# Recognition of a YceI-like protein by a helical minibinder

The target is a YceI-like domain-containing protein from Marinifilum.

Target sequence: MSTKKYILLIPALVIALFACNQEKAKKLSIDKLVNGAEQFEGKRIETEGMAVHFCGAGKKKLKLKSEEGSAVKVIPSNLLLHFSAKYNHKKLKIVGRVDIERVERSFIDQVNSEKTLLCHIDHTPCIDEEWVKRKQETGVADSLSSVEVKSLRDKMQKSGKDYITVVTILADEIEIIKD

The binder, a 74-residue miniprotein, starts as: SEEERLFQRIKKELKEEYPKEFESFRKGTGLLEEDLEELESETARRYLARKQKGRSIDADNLIADVAIDLAHMQ

This is the structural model for those sequences.
């Protein structure tokens, strides 16, 4: 009996095991996703909304919005999926896995003391230096930061939580919906 | 249409009930006077969408959210 037989069979079995990872996407609205976010964490979902904003280095972050104003962050789940200018202001169908990010009260308190301008999509510090400079030069940066902090604090008070939830979809499919 | 008439009624009512909030959030976010129409219209649109689904609406918070959104588009 030759050990060569067993060597060839083992690689084929391992390859077959890695091929079995497709999950059906649950279809739901952005509003339902945002309102019940924790129950969907880690799940593959399909949703739709209006693409209203791209930001971050290389425009890697997308804001997808419902008619009610509920919003989710969308980022590519792999290097081959790219956001395109053709998506801007289009209604999109997005399929991907839900990830939940939290912005803590302590960070919001730091923003309040430093008057930091925030990313519109995920409330991280804004990295668009030209936009920040324009807001500073027009004299509105501090007041805009204060209005943003007030809005976030009001949301925490209404929810009774010490954090803001940012719902993210790690997208593996993006399609323009004709309306 | 009936929906357009309802939208215009809500927009008018919000303007009449919250004039100070519209002006305060407009100024605080750096929106110009010519942006006020868009702020009022988008606020009314979101208000109508939420009302039609029976959701509780905090108009002060909604005006702030719209003003912040519009300020980030400039």

The site combines a helical stretch of the target, carrying L144, V147, E148, K150, S151 and K155, with a strand and loop region carrying K63, K65, E67 and E68. Target H120 and W131 add aromatic surfaces. Binder helix 2 meets the helical stretch, helix 3 lies along the acidic loop, and helix 4 reaches both regions.

All structures here are computer models, and every binding outcome is predicted from them rather than measured. Each mutant carries one swap in the binder and is compared with the incumbent, the best design so far.

## Charged side chains around the site

When K53R is introduced into the starting design, predicted binding improves. In helix 3, the binder's lysine forms salt bridges with target D31 and E68 and rests against the latter. Arginine keeps the pairing and packing with target E68 but gives up D31. Its broad guanidinium group may suit the glutamate better, although the contacts alone do not explain the gain. This mutant becomes the incumbent.

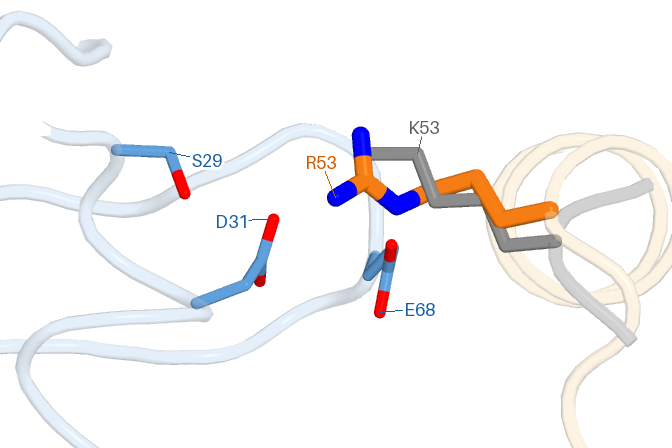
K53R near target S29, D31 and E68, with the old side chain in gray, the new one in orange and target residues in blue. Throughout, dashed lines are the polar contacts of just the one model drawn; only those that persist from model to model count as bonds in the text.

The complex bearing D58W is predicted to be far looser than the incumbent's. The aspartate, in a binder loop, lies against target K158 and forms a salt bridge with it. With tryptophan, the binder has no reliable modelled position. Lost charge pairing and added bulk are both plausible causes, and the aspartate stays.

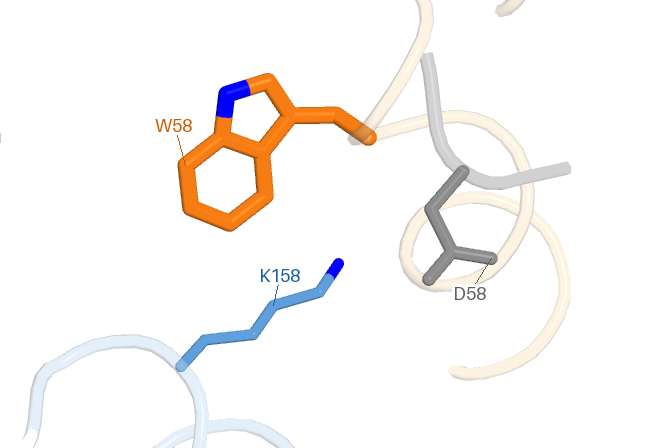
D58W laid onto the earlier design's pose, beside target K158.

In terms of predicted binding, D65N is neither a clear gain nor a clear loss. Binder D65, in helix 4, makes a hydrogen bond to target S151 and a salt bridge to target K155. Asparagine retains only the hydrogen bond, which suggests that the charge is dispensable, though contacts also shift elsewhere. The swap is not carried forward.

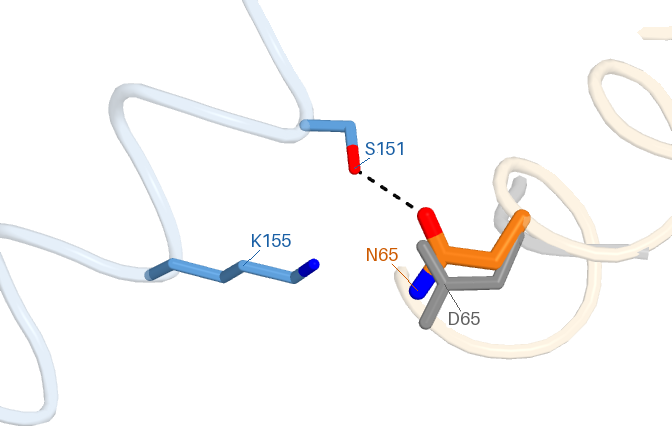
D65N with target S151 and K155.

When R55K is made in the incumbent, computed binding holds steady. At this binder loop position, arginine and lysine both lean on target E68 and pair with its charge. Either cation seems to serve, and the incumbent is unchanged.

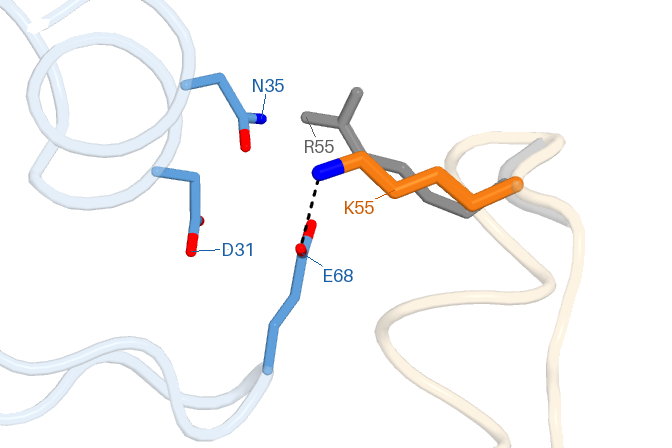
R55K with target D31, N35 and E68.

The complex with R50H is expected to be looser than the incumbent's. From helix 3, the arginine lies along target E68 and donates a hydrogen bond to its backbone. Histidine only grazes that residue, probably because it is too short. Farther away, binder H72 loses its hydrogen bond to target E148, among other shifts. The arginine is retained.

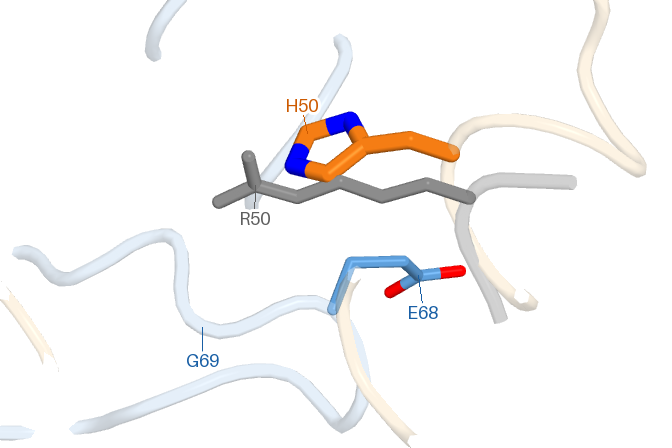
R50H with target E68 and G69.

## The face of helix 4

For predicted binding, I68T is a large step backward. Binder I68 packs against target V147 and E148, whereas the threonine mutant cannot be placed with confidence. A smaller, more polar side chain presumably covers the valine and the glutamate's carbon stem less well. The incumbent stands.

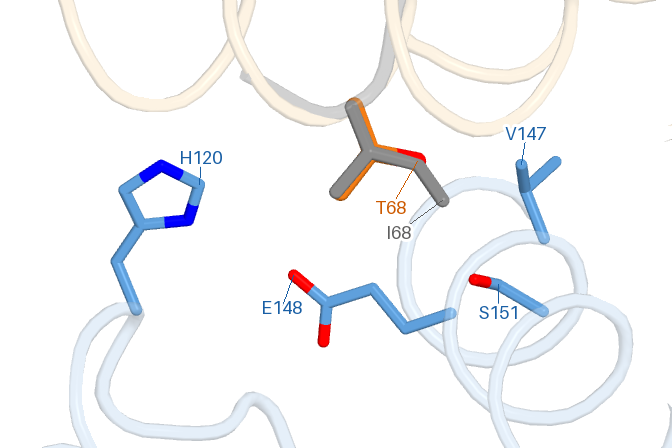
I68T with target H120, V147, E148 and S151.

When D69V is introduced, modelled binding declines sharply. In the incumbent, binder D69 forms a salt bridge with target K63, and with valine no dependable arrangement of the complex emerges. A likely reason is that the lysine is left facing a hydrocarbon that cannot balance its charge. The swap is dropped.

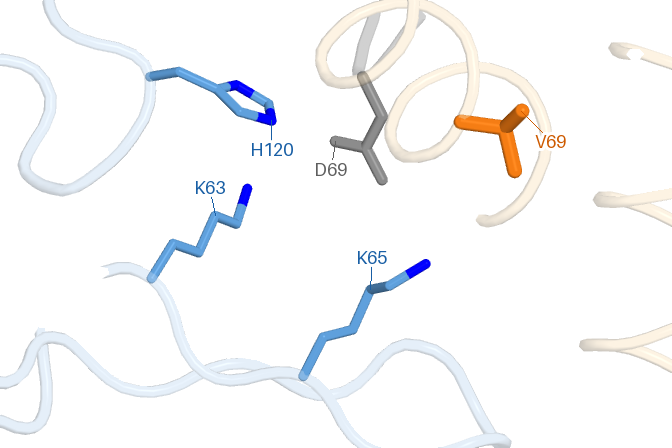
D69V laid onto the earlier design's pose, with target K63, K65 and H120.

The binder bearing H72L is predicted to form a much looser complex. Binder H72 nestles against target H120 and W131 while hydrogen bonding to target E148. Leucine offers neither a flat ring nor a polar group, which may be why the mutant finds no convincing fit. The histidine remains.

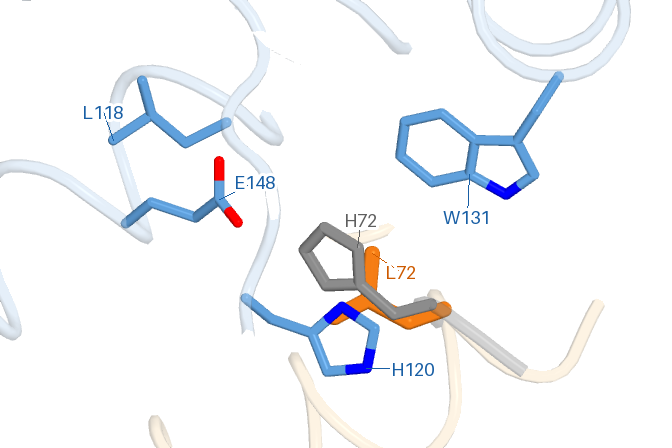
H72L with target L118, H120, W131 and E148.

## The target's acidic loop and nonpolar patch

In computed binding, R55L is about level with the incumbent. Leucine in this binder loop forfeits the salt bridge to target E68 but still touches that residue, along with target D31. Among other rearrangements, binder R45 gains a hydrogen bond to the backbone of target E67. The arginine's charge thus appears either unimportant or readily compensated, and the incumbent is kept.

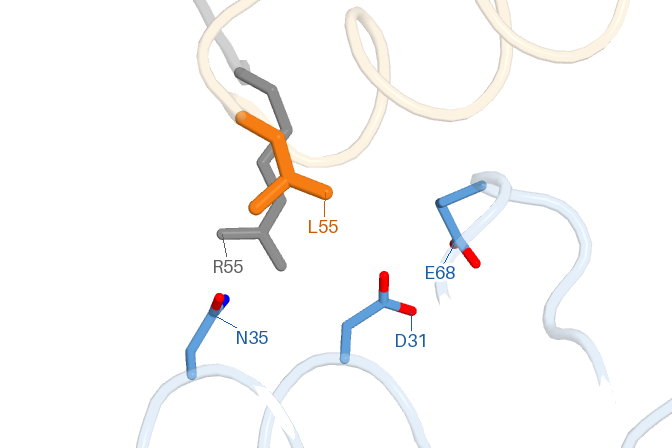
R55L with target D31, N35 and E68.

When T29Y enters the incumbent, predicted binding falls steeply. The threonine, in binder helix 2, fits against the nonpolar patch of target L144 and V147, while the tyrosine mutant's placement is uncertain. Neighboring binder G28 approaches the target closely enough for backbone hydrogen bonding, so a large ring probably has little room here. Threonine is retained.

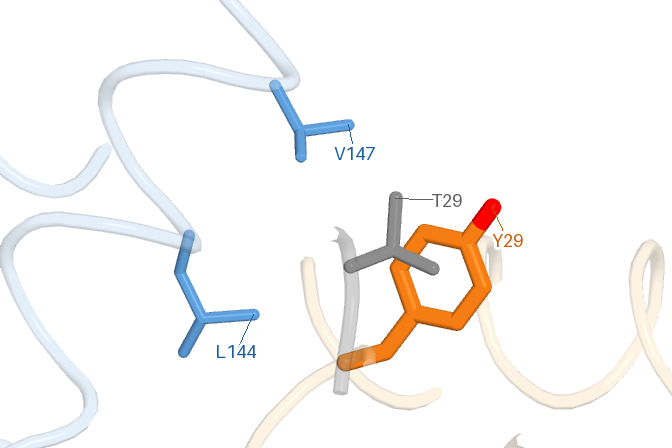
T29Y with target L144 and V147.

The modelled complex with A49H is likely looser than the incumbent's. The alanine in helix 3 touches target E67 and E68, but histidine touches only the latter, and binder R53 no longer packs there. The ring may hold the helix off the target loop where a methyl group lets it settle. The swap is set aside.

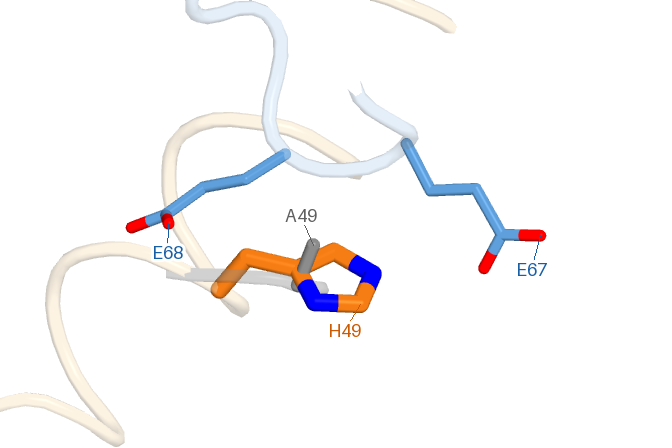
A49H with target E67 and E68.

## Helix 4 against the target helix

In terms of predicted binding, I68K is a major setback. It replaces the branched hydrocarbon lying on target V147 and E148 with a flexible cation, and the model yields no trustworthy complex. Lysine could in principle pair with the glutamate, but the cost of partly burying a charge plausibly dominates. Isoleucine stays.

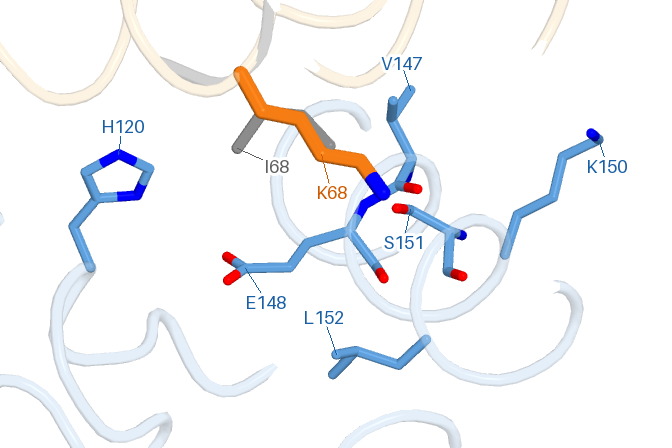
I68K laid onto the earlier design's pose, with target H120, V147, E148, K150, S151 and L152.

When I68Y is introduced, computed binding drops far below the incumbent's. No well-defined arrangement replaces the isoleucine's packing on target V147 and E148. Tyrosine has ample nonpolar surface, so the result suggests that shape matters too, or that the hydroxyl is unwelcome. This mutant is not kept.

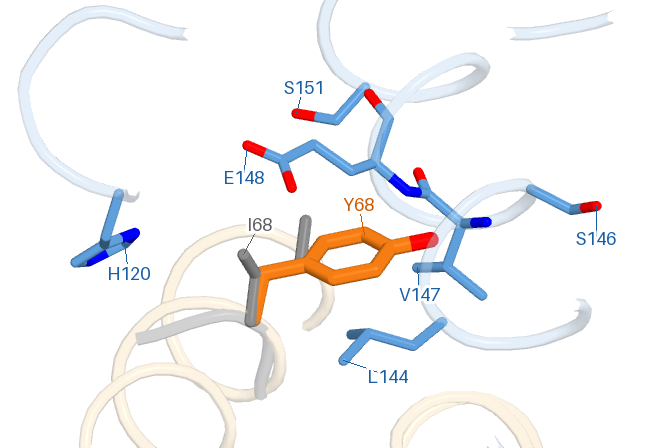
I68Y laid onto the earlier design's pose, with target H120, L144, S146, V147, E148 and S151.

The complex bearing I68R is expected to be far looser, and the incumbent again stands. Arginine, long and charged, also leaves the binder without a credible position over target V147 and E148. All four replacements of binder I68 add polarity and change shape, so together they point to a need for a compact nonpolar side chain.

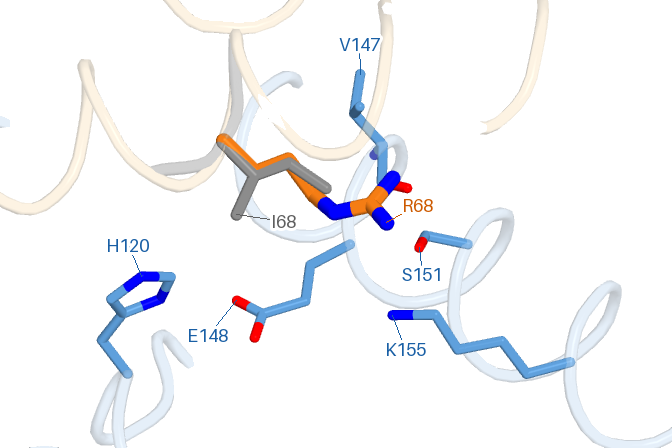
I68R laid onto the earlier design's pose, with target H120, V147, E148, S151 and K155.

For modelled binding, A71L is a long step backward. Binder A71 sits against target L144. Leucine keeps that contact and reaches target K135, but the hydrogen bond from binder H72 to target E148 disappears, as do the salt bridges from binder E42 and D58 to target K65 and K158. Despite some new packing elsewhere, the extra bulk seems to disturb how the binder sits. Alanine is kept.

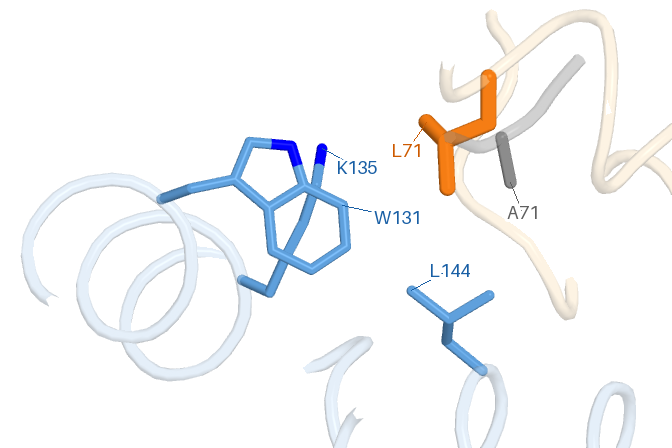
A71L with target W131, K135 and L144.

When A71S is made, predicted binding declines greatly. Serine trades the packing on target L144 for hydrogen bonds to target K135, while target K65 switches partners from binder E42 to binder D69. The new bonds may not repay the cost of stripping water from a hydroxyl. Read alongside leucine, this suggests a position suited to a side chain both small and nonpolar, and alanine remains.

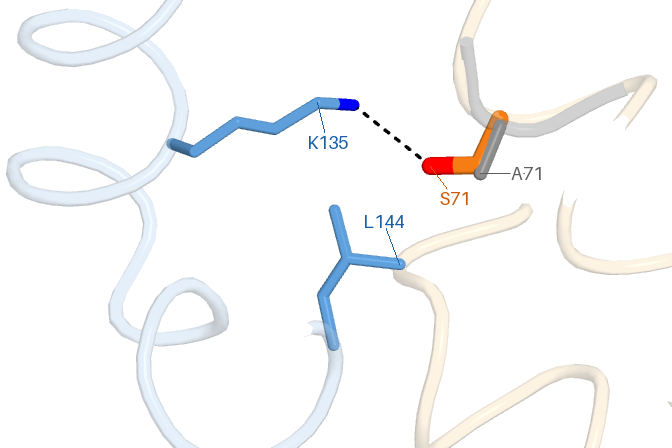
A71S with target K135 and L144.

## Beside target K65 and K150

The complex bearing R46I is predicted to be tighter than the incumbent's. The arginine in helix 3 rests on target E68 and G69 but brings its positive charge close to target K65. Isoleucine preserves that packing without the charge, so relief of repulsion is a reasonable explanation. Elsewhere, binder D69 gains a salt bridge to target K65, binder H72 hydrogen bonds to the backbone of target L118, and binder F25 meets target K150, although binder A71 loses touch with target L144. The new incumbent is K53R+R46I.

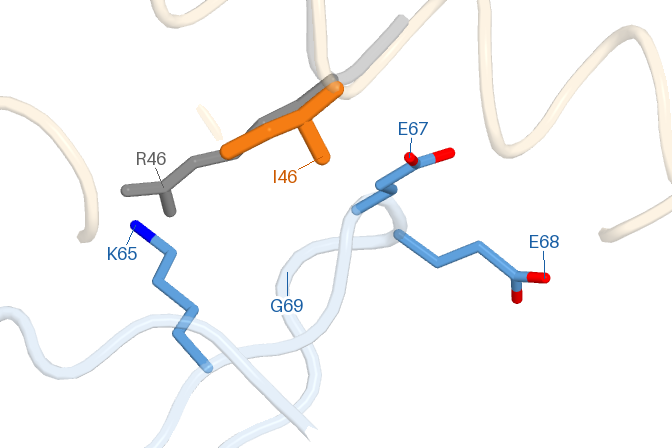
R46I with target K65, E67, E68 and G69.

In terms of predicted binding, F25Y is an improvement over the incumbent. The phenylalanine in helix 2 lies against target V147 and K150. Tyrosine keeps its ring on the valine and forms a hydrogen bond with the lysine, while binder N61 gains one to target S151. The hydroxyl appears well suited to this border between nonpolar and charged surface. The swap is carried forward.

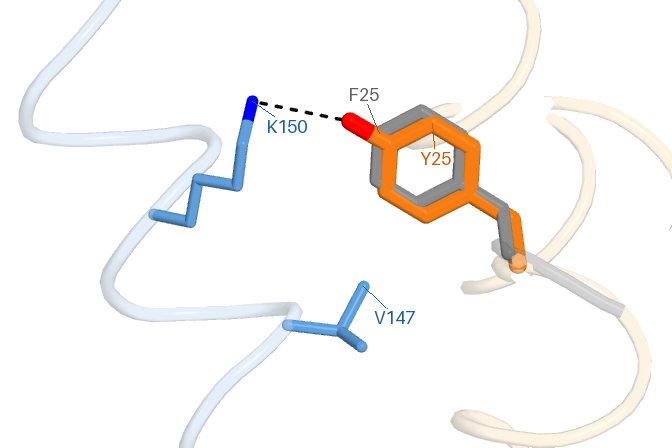
F25Y with target V147 and K150.

## The interface as a whole

The best design is K53R+R46I+F25Y, which is predicted to bind far better than the start and has a confidently modelled interface.

Final sequence: SEEERLFQRIKKELKEEYPKEFESYRKGTGLLEEDLEELESETARIYLARKQRGRSIDADNLIADVAIDLAHMQ

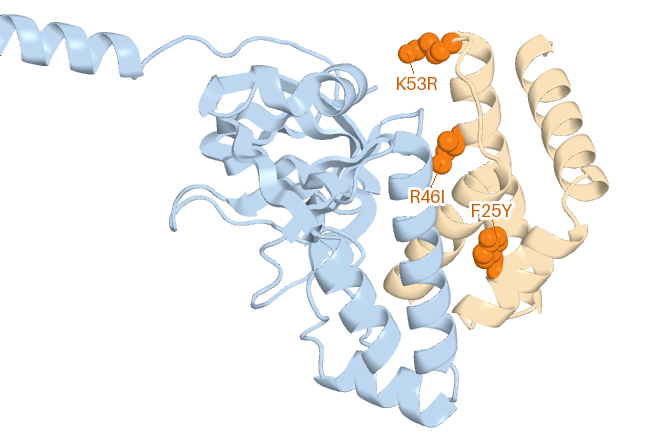
The whole final complex, with the target in pale blue, the binder in pale orange and the side chains that differ from the start as orange spheres.

Against the target helix, the predictions favor a close fit of modestly sized binder side chains: isoleucine at 68, threonine at 29 and alanine at 71. Alanine is preferred to leucine and serine, even though its direct contact is absent from the final model. At binder position 25, they favor an aromatic ring that can also hydrogen bond to target K150.

The favored polar contacts come from a binder histidine at 72, against target H120, W131 and E148, and an aspartate at 69, facing target K63 and K65. Along the target's acidic loop, the models prefer binder arginines at 50 and 53, a small residue at 49 and uncharged packing at 46. Binder positions 55 and 65 appear to tolerate the loss of their charge.

The predictions weigh against extra bulk at binder positions 29, 49 and 71, polar groups at 68 and 71, and hydrophobic replacements for binder D58, D69 or H72. They also disfavor a positive charge beside target K65, even where the neighboring loop is acidic.